Interviewer: What is the target, and where is the site?

Designer: It is a sulfur carrier protein from Actinomycetota. An antibody Fv is modelled against its last strand, its C-terminal tail and the neighbouring surface. All structures and effects on binding here come from prediction, not laboratory measurement.

Interviewer: The target sequence is MLEVVLNGEVVTIEAPTSISKLVDELKAPTNGVAVAVNREIVPRSKWDTFFLSDQDAIEVVTIFQGG

The starting design is VH: QVQLVQSGAEVKKPGSSVKVSCKASGGTFDNYLIGWVRQAPGQGLEWVGSVIRISGLTNYARKFQGRVTITADKSSNIAYMELTSLRFEDTAVYYCARLPVVFPSFEGSTFELEREVWGQGTTVTVSS VL: QSALTQPPSASGSPGQSVTISCTGTYNDVEIDDRVSWYQQHAGKVPKLMIFEVSKRPSGVPDRFSGSKSGNTASLTVSGLQAEDEADYYCSSPVVSELQLVFGGGTKLTVL

Co-folded model of the target and the binder:
Amino acid sequence: MLEVVLNGEVVTIEAPTSISKLVDELKAPTNGVAVAVNREIVPRSKWDTFFLSDQDAIEVVTIFQGG
Amino acid sequence: QVQLVQSGAEVKKPGSSVKVSCKASGGTFDNYLIGWVRQAPGQGLEWVGSVIRISGLTNYARKFQGRVTITADKSSNIAYMELTSLRFEDTAVYYCARLPVVFPSFEGSTFELEREVWGQGTTVTVSS
Amino acid sequence: QSALTQPPSASGSPGQSVTISCTGTYNDVEIDDRVSWYQQHAGKVPKLMIFEVSKRPSGVPDRFSGSKSGNTASLTVSGLQAEDEADYYCSSPVVSELQLVFGGGTKLTVL
């Protein structure tokens, strides 16, 4: 199990967990979010092979342009 | 009733820098993305980059990487875009825009989101 | 190099319908369910007309409509009026990069 900070909140996740797996578990659309780990955006092409570490600070964010 | 009010027009020499401000009036930048878009005379809209106010996360279009810095002041509702090493082709109107963002989480928290808003634009002229 | 291709111009007579296309590429940007359309009159700030492919912000008349098929989004302006003469831009997010991409723009002329 890993302890990470997701959007400012401490959560526990399985080890290993890739960014792809995290996005799937959040039920966030894979083409609809940006993911940053430790304040660096990780390109979508790397999500399947980027594995999270204990104490990682993760930001998952989506743009909503409507009114 | 949020309005984005940008700083006034600037005339700059090649090689210098410009810093444009964007202030939210009647609202906040918290939980929003502040983006910057420019438009050269007679040309289309071009994305420059952005900052997310609450996290400070930035991303810049590749064309501007290394020359642009976008910030949001912690203690005010003011965002800035600074562009350095100015060239004649940087002559443009620079717009700021506030775009709503959502932060997915396991707890499912949501905020009320106000619609996209643009500033009035700031004309930057690079002339010798 | 816009990754979204629009025709540079379009025209129609009052009362007719005009459709403006916006096509993405696999290598740069894909058209997704968040395509937006902006109207810009000369010297004015761009105005959001359509978001999420086909949704209209409050205050935008229903003669402006949007659709998507494959990697091409379309803006249709029906019942053309003189005030519809403007530049129109599509945009699509590259959300994983926190960026928007704009099409090159289409100048709509009402004859």
């Amino acid at each position: 199990m890993l302890e990470v900070v997701l959007n400012g909140e401490v959560v526990t996740i399985e080890a290993p967990t890739s960014i792809s797996k995290l996005v799937d578990e959040l039920k966030a659309p894979t083409n609809g979010v940006a993911v940053a780990v430790n304040r660096e955006i990780v390109p979508r092409s790397k999500w399947d092979t980027f594995f999270l570490s204990d104490q990682d600070a993760i930001e998952v964010v989506t743009i909503f342009q409507g009114g | 009733q949020v309005q984005l009010v940008q700083s006034g027009a600037e005339v700059k020499k090649p090689g210098s820098s410009v810093k444009v401000s964007c202030k939210a009036s009647g609202g906040t930048f918290d939980n929003y993305l502040i983006g910057w878009v420019r438009q050269a005379p007679g040309q289309g809209l071009e994305w420059v980059g952005s900052v997310i106010r609450i996290s400070g996360l930035t991303n810049y279009a590749r064309k501007f990487q290394g020359r642009v810095t976008i910030t949001a002041d912690k203690s005010s509702n003011i965002a800035y875009m600074e562009l350095t090493s100015l060239r004649f082709e940087d002559t443009a109107v620079y717009y700021c825009a506030r775009l709503p963002v959502v932060f997915p989480s396991f707890e499912g928290s949501t905020f009320e989101l106000e619609r996209e808003v643009w500033g009035q634009g700031t004309t930057v002229t690079v002339s010798s | 190099q816009s990754a979204l291709t629009q025709p540079p111009s379009a025209s129609g007579s009052p009362g007719q319908s005009v459709t403006i296309s916006c096509t993405g590429t696999y290598n740069d940007v894909e058209i997704d369910d968040r395509v937006s359309w902006y109207q810009q009159h000369a010297g004015k700030v761009p105005k959001l007309m359509i978001f999420e492919v086909s949704k209209r912000p409050s205050g935008v008349p229903d003669r402006f409509s949007g659709s998507k098929s494959g990697n091409t989004a379309s803006l249709t302006v029906s019942g053309l009026q003189a005030e519809d003469e403007a530049d129109y831009y599509c945009s699509s997010p590259v959300v994983s990069e926190l960026q928007l991409v704009f099409g090159g723009g289409t100048k709509l002329t009402v004859l």

How are residues identified?

Designer: Numbering is sequential along each chain. Binder residues carry VH or VL; the others are the target's. Each trial mutates the template, the best design so far.

Interviewer: What happens with VH L57V + VH V101T + VL E52Q + VL L100F?

Designer: They are predicted to destabilize the complex. In CDR-H3, VH V101 lies against target V61, T62 and I63, whereas threonine only grazes T62. VH V57 adds target R39, VL F100 trades Q65 for I63, and VL position 52 stays peripheral. Lost nonpolar packing may matter, but no mutation is isolated.

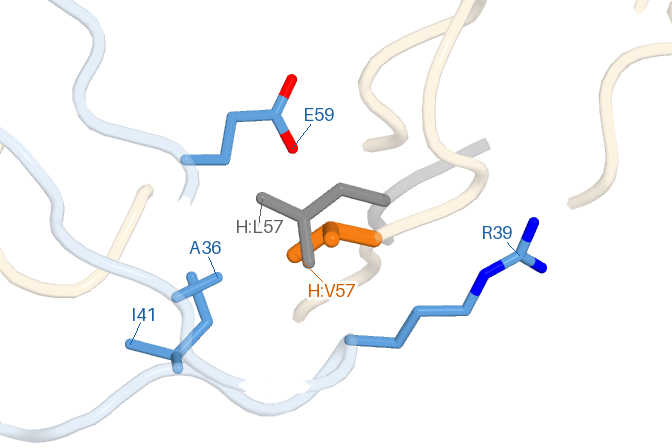
VH L57V, old side chain gray and new orange, is shown with target A36, R39, I41 and E59 in blue. Each close-up shows one of several predicted models, with close polar atoms joined by dashes; a bond that most other predictions lack is treated as absent in the text.

Interviewer: And VH V102I?

Designer: It is superior by the score and becomes the template. The backbone hydrogen bond to target T62 persists, while the longer side chain reaches F64, probably burying more of that ring.

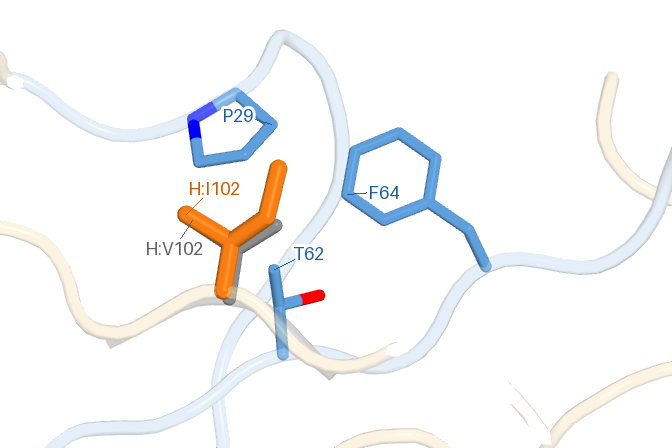
VH V102I is shown with target P29, T62 and F64.

Interviewer: What about VH P104D + VL L100I?

Designer: The pair is inferior by the score. Aspartate keeps proline's contacts and adds a backbone hydrogen bond to target V60, but placing charge beside nonpolar A28 and V60 may be costly. In CDR-L3, isoleucine moves closer against target Q65, which loses its hydrogen bond to VL S36.

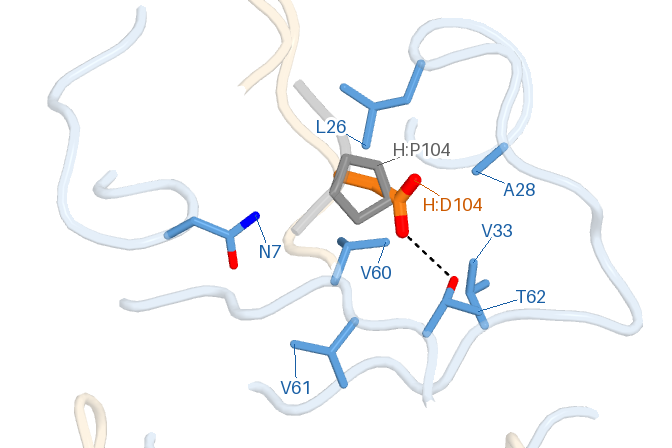
VH P104D is shown with target N7, A28 and V60.

Interviewer: How does VH F103V + VH S105D + VL F51V + VL S91K fare?

Designer: It is predicted to destabilize the complex greatly. VH position 103 loses target V61, and VH position 105 its backbone bond to K27. Framework residue VL F51 covers target Q65 through G67, which valine scarcely reaches. VL K91 brings a charge near Q65 with little contact. The damage may be cumulative.

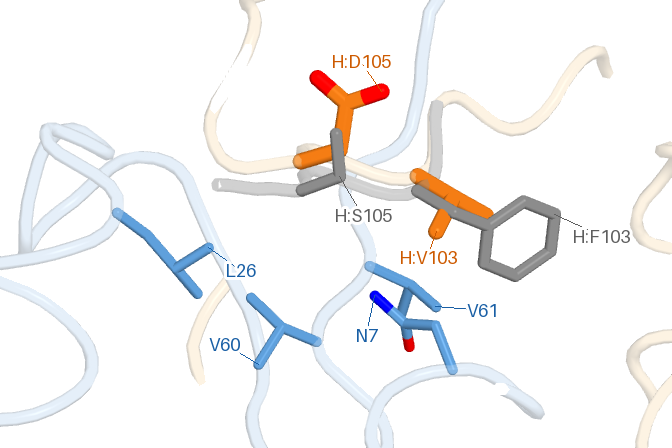
VH F103V + VH S105D appear with target N7, L26 and V61.

Interviewer: And VH L57A + VH N59A, in CDR-H2?

Designer: By the score, this is inferior. Leucine rests on target A36 and I41, and asparagine on I41. The alanines seem too short to cover that patch.

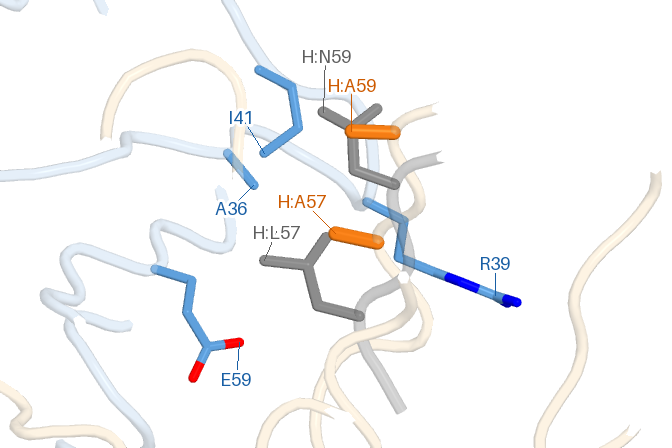
VH L57A + VH N59A appear with target A36, R39 and I41.

Interviewer: What does VH I102T do?

Designer: It is predicted to destabilize the complex. Threonine retains both the backbone bond to target T62 and contact with F64, although VL R34 and VL V95 each lose some packing. Its hydroxyl presumably suits the aromatic ring less than isoleucine's hydrocarbon does.

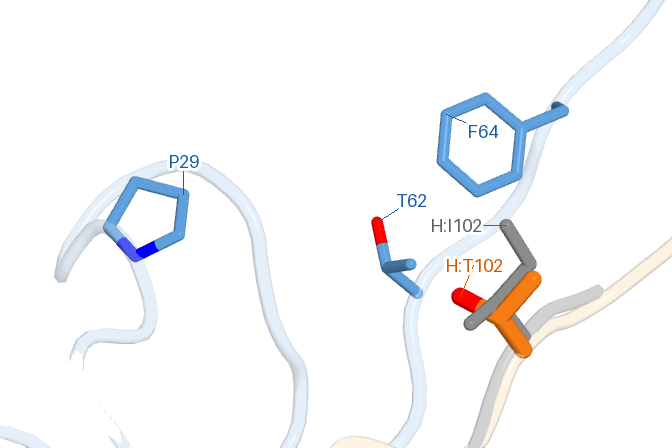
VH I102T is shown with target P29, T62 and F64.

Interviewer: And VH S55G?

Designer: Glycine is inferior by the score. This CDR-H2 serine hydrogen-bonds to target E59 and, through its backbone, to R39. Both bonds disappear, plausibly because glycine lacks the hydroxyl and loosens the loop.

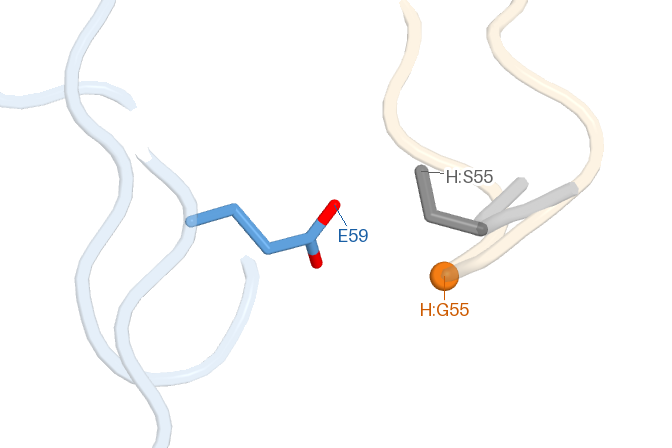
VH S55G is shown with target E59.

Interviewer: What comes of VH I102Y + VH F106G?

Designer: Together they are predicted to destabilize the complex. Tyrosine still engages target T62 and F64. Glycine, however, removes a ring nestled among target L6, L22, E25 and L26. Vacating that largely hydrophobic patch is the likelier cause, though tyrosine is not tested alone.

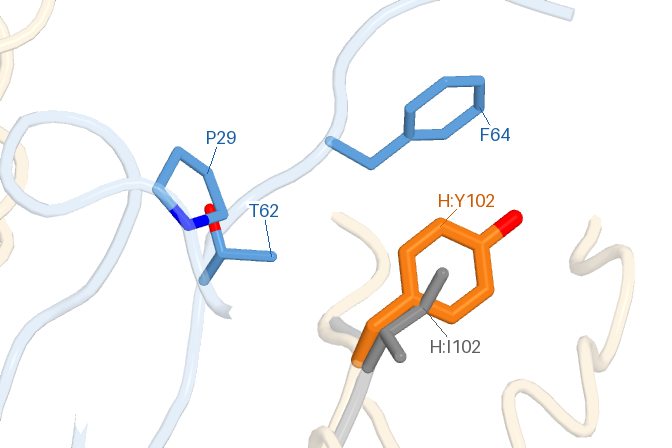
VH I102Y is shown with target P29, T62 and F64.

Interviewer: How about VH L99V + VH P104F?

Designer: This pair is predicted to stabilize the complex and is carried forward. Phenylalanine keeps proline's contacts with target N7, A28 and V60, extends to L26, P29, V33 and T62, and adds a backbone bond to V60. Aspartate makes that bond too, so filling the nonpolar pocket looks more important. VH position 99 has only glancing contacts either way, but could contribute.

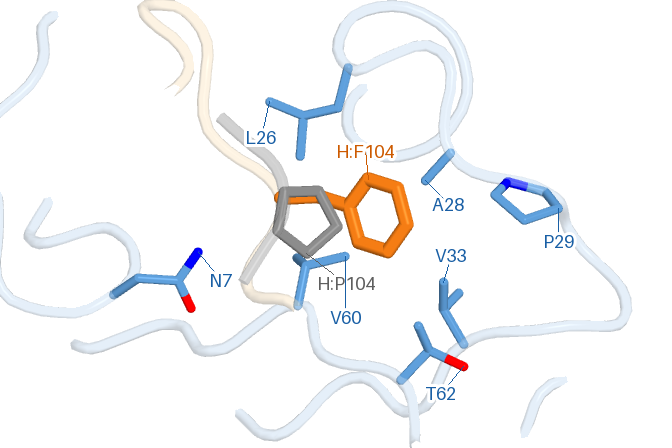
VH P104F is shown with target L26, A28, P29, V33 and V60.

Interviewer: And VH S105T + VH R115M?

Designer: The score is essentially level, so the template stays. Threonine, like serine, only brushes target L6, N7 and L26. Methionine touches target G66 as well as arginine's partner G67, without evident benefit.

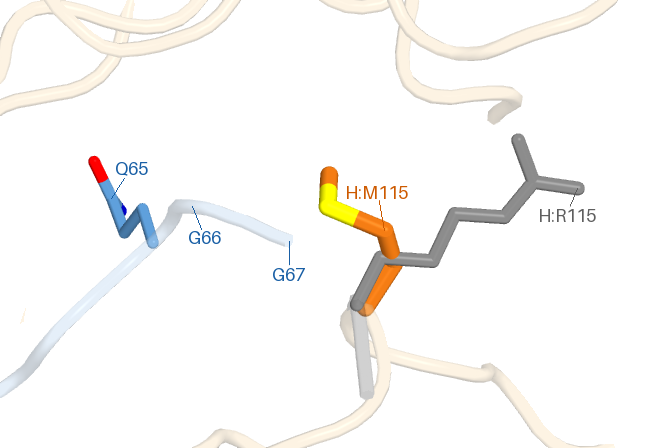
VH R115M is shown with target Q65, G66 and G67.

Interviewer: What about VH G56S + VH P100N + VH R115E + VL F51I?

Designer: The set is superior by the score and becomes the template. VH N100 keeps proline's contacts with target F64 and adds hydrogen bonds to the backbone of F64 and G66. Unlike proline, asparagine can donate hydrogen bonds, which may suit this exposed tail. VH E115 and VL I51 both give up target G67, while VH S56 skims R39 and VH S55 loses its bond there. No single mutation can take the credit.

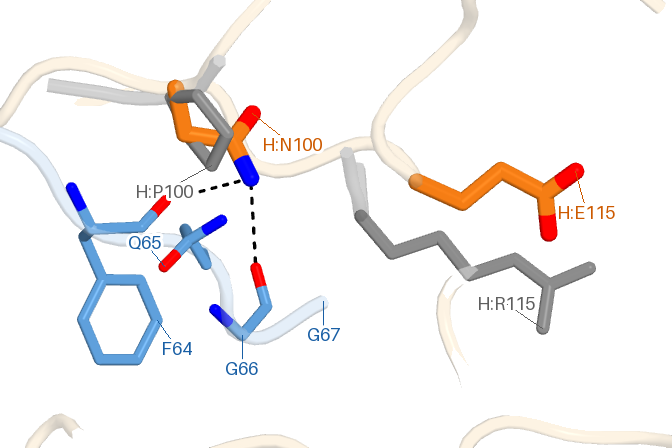
VH P100N + VH R115E appear with target F64 through G67.

Interviewer: What does VL I51Y change?

Designer: Little by the score, and it is not kept. Both side chains lie against target Q65 and G66, suggesting either is bulky enough.

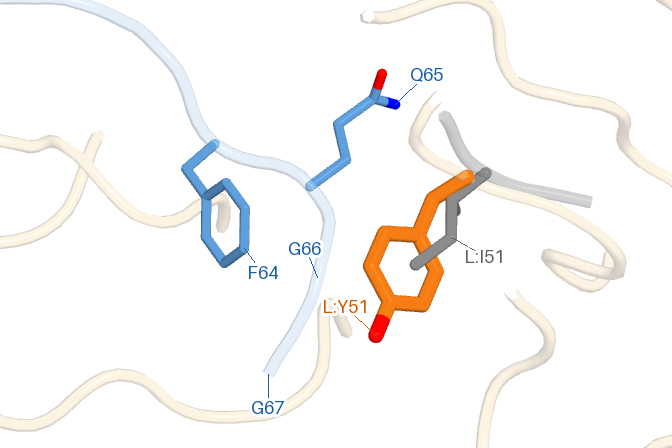
VL I51Y is shown with target F64 through G67.

Interviewer: And VH L113I?

Designer: Predicted stability is about the same, so leucine stays. Either isomer gives target F64 a hydrophobic neighbour from CDR-H3.

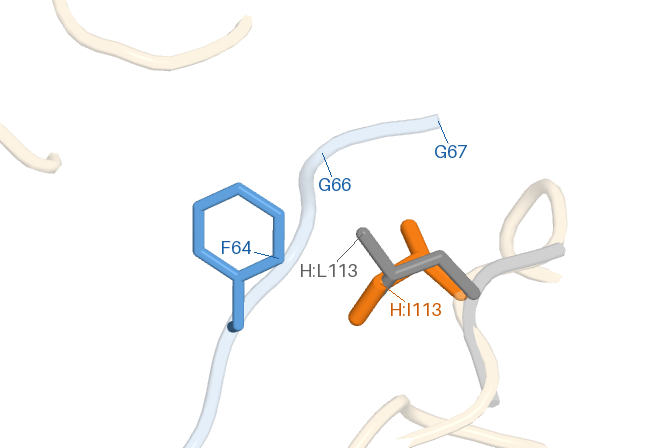
VH L113I is shown with target F64, G66 and G67.

Interviewer: How does VH S56G + VL I51Y compare?

Designer: It roughly ties with the template, which stands. Glycine drops the faint contact with target R39, and tyrosine again covers Q65 and G66. Since tyrosine alone is neutral, VH S56 probably contributes little.

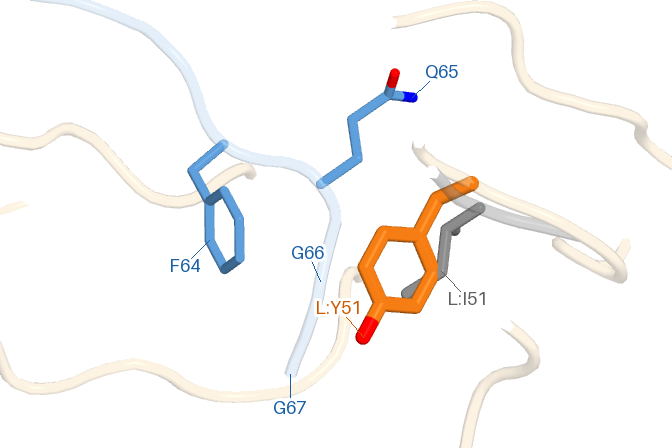
VL I51Y appears with target F64, Q65, G66 and G67.

Interviewer: What of VH N100R + VH S105P + VL L98E + VL L100H?

Designer: It is far inferior by the score. Its placement on the target is too uncertain to assign new contacts. In the template, VL L98 sits among target A34, I41, V61 and I63, and VL L100 against I63 and Q65. Charged or polar replacements could disrupt that mostly nonpolar surface, while arginine might disturb the tail's hydrogen bonds and proline the shape of CDR-H3.

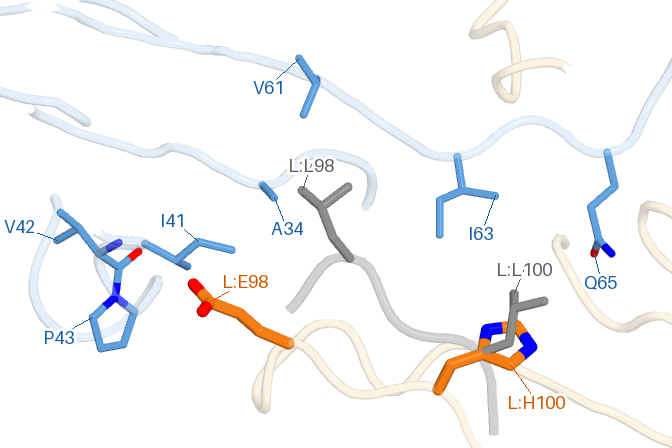
VL L98E + VL L100H, overlaid on the template's pose, appear with target A34, I41, V61, I63 and Q65.

Interviewer: And VL R34Y, in CDR-L1?

Designer: The score hardly moves, and arginine is retained. Tyrosine exchanges hydrogen bonds with target T62 and the I63 backbone for packing against F64, perhaps an even trade.

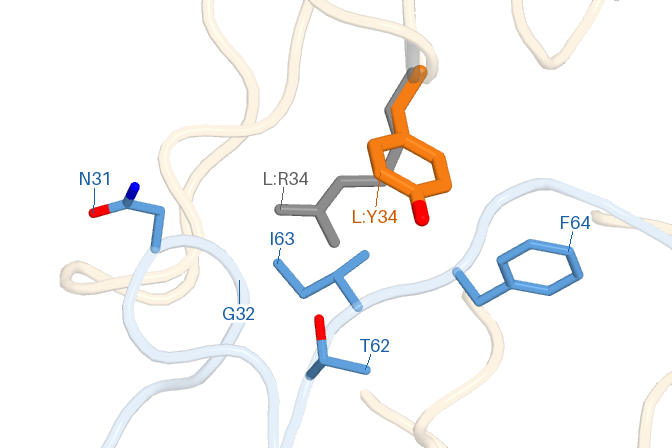
VL R34Y is shown with target T62, I63 and F64.

Interviewer: Which design is best overall?

Designer: The one carrying VH G56S + VH L99V + VH P100N + VH V102I + VH P104F + VH R115E + VL F51I. It is far superior to the start by the score, and its interface is confidently predicted.

Its sequence is VH: QVQLVQSGAEVKKPGSSVKVSCKASGGTFDNYLIGWVRQAPGQGLEWVGSVIRISSLTNYARKFQGRVTITADKSSNIAYMELTSLRFEDTAVYYCARVNVIFFSFEGSTFELEEEVWGQGTTVTVSS VL: QSALTQPPSASGSPGQSVTISCTGTYNDVEIDDRVSWYQQHAGKVPKLMIIEVSKRPSGVPDRFSGSKSGNTASLTVSGLQAEDEADYYCSSPVVSELQLVFGGGTKLTVL

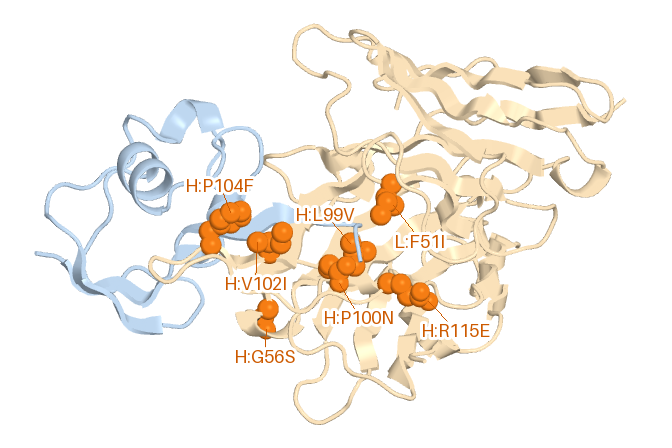
The final complex shows the target in pale blue, the binder in pale orange and mutated side chains as orange spheres.

Interviewer: What does this target want from a binder?

Designer: The predictions favor a CDR-H3 whose backbone, at VH positions 100, 102 and 104, pairs with target F64, T62 and V60. Isoleucine at VH position 102 and the hydrogen-bonding VH S55 have support from single mutations. Combined mutations suggest a hydrogen-bond donor such as asparagine at VH position 100, and aromatic rings at VH positions 103, 104 and 106.

They also favor keeping hydrophobic VH L57, VH V101, VL L98 and VL L100, some bulk at VL position 51, and polar partners for target Q65, such as VL S36 and VL Y38. VH positions 56, 113 and 115 and VL position 34 appear tolerant of the replacements tried. They disfavor trimming side chains that cover the target's nonpolar patches, or placing charged or polar groups against those patches.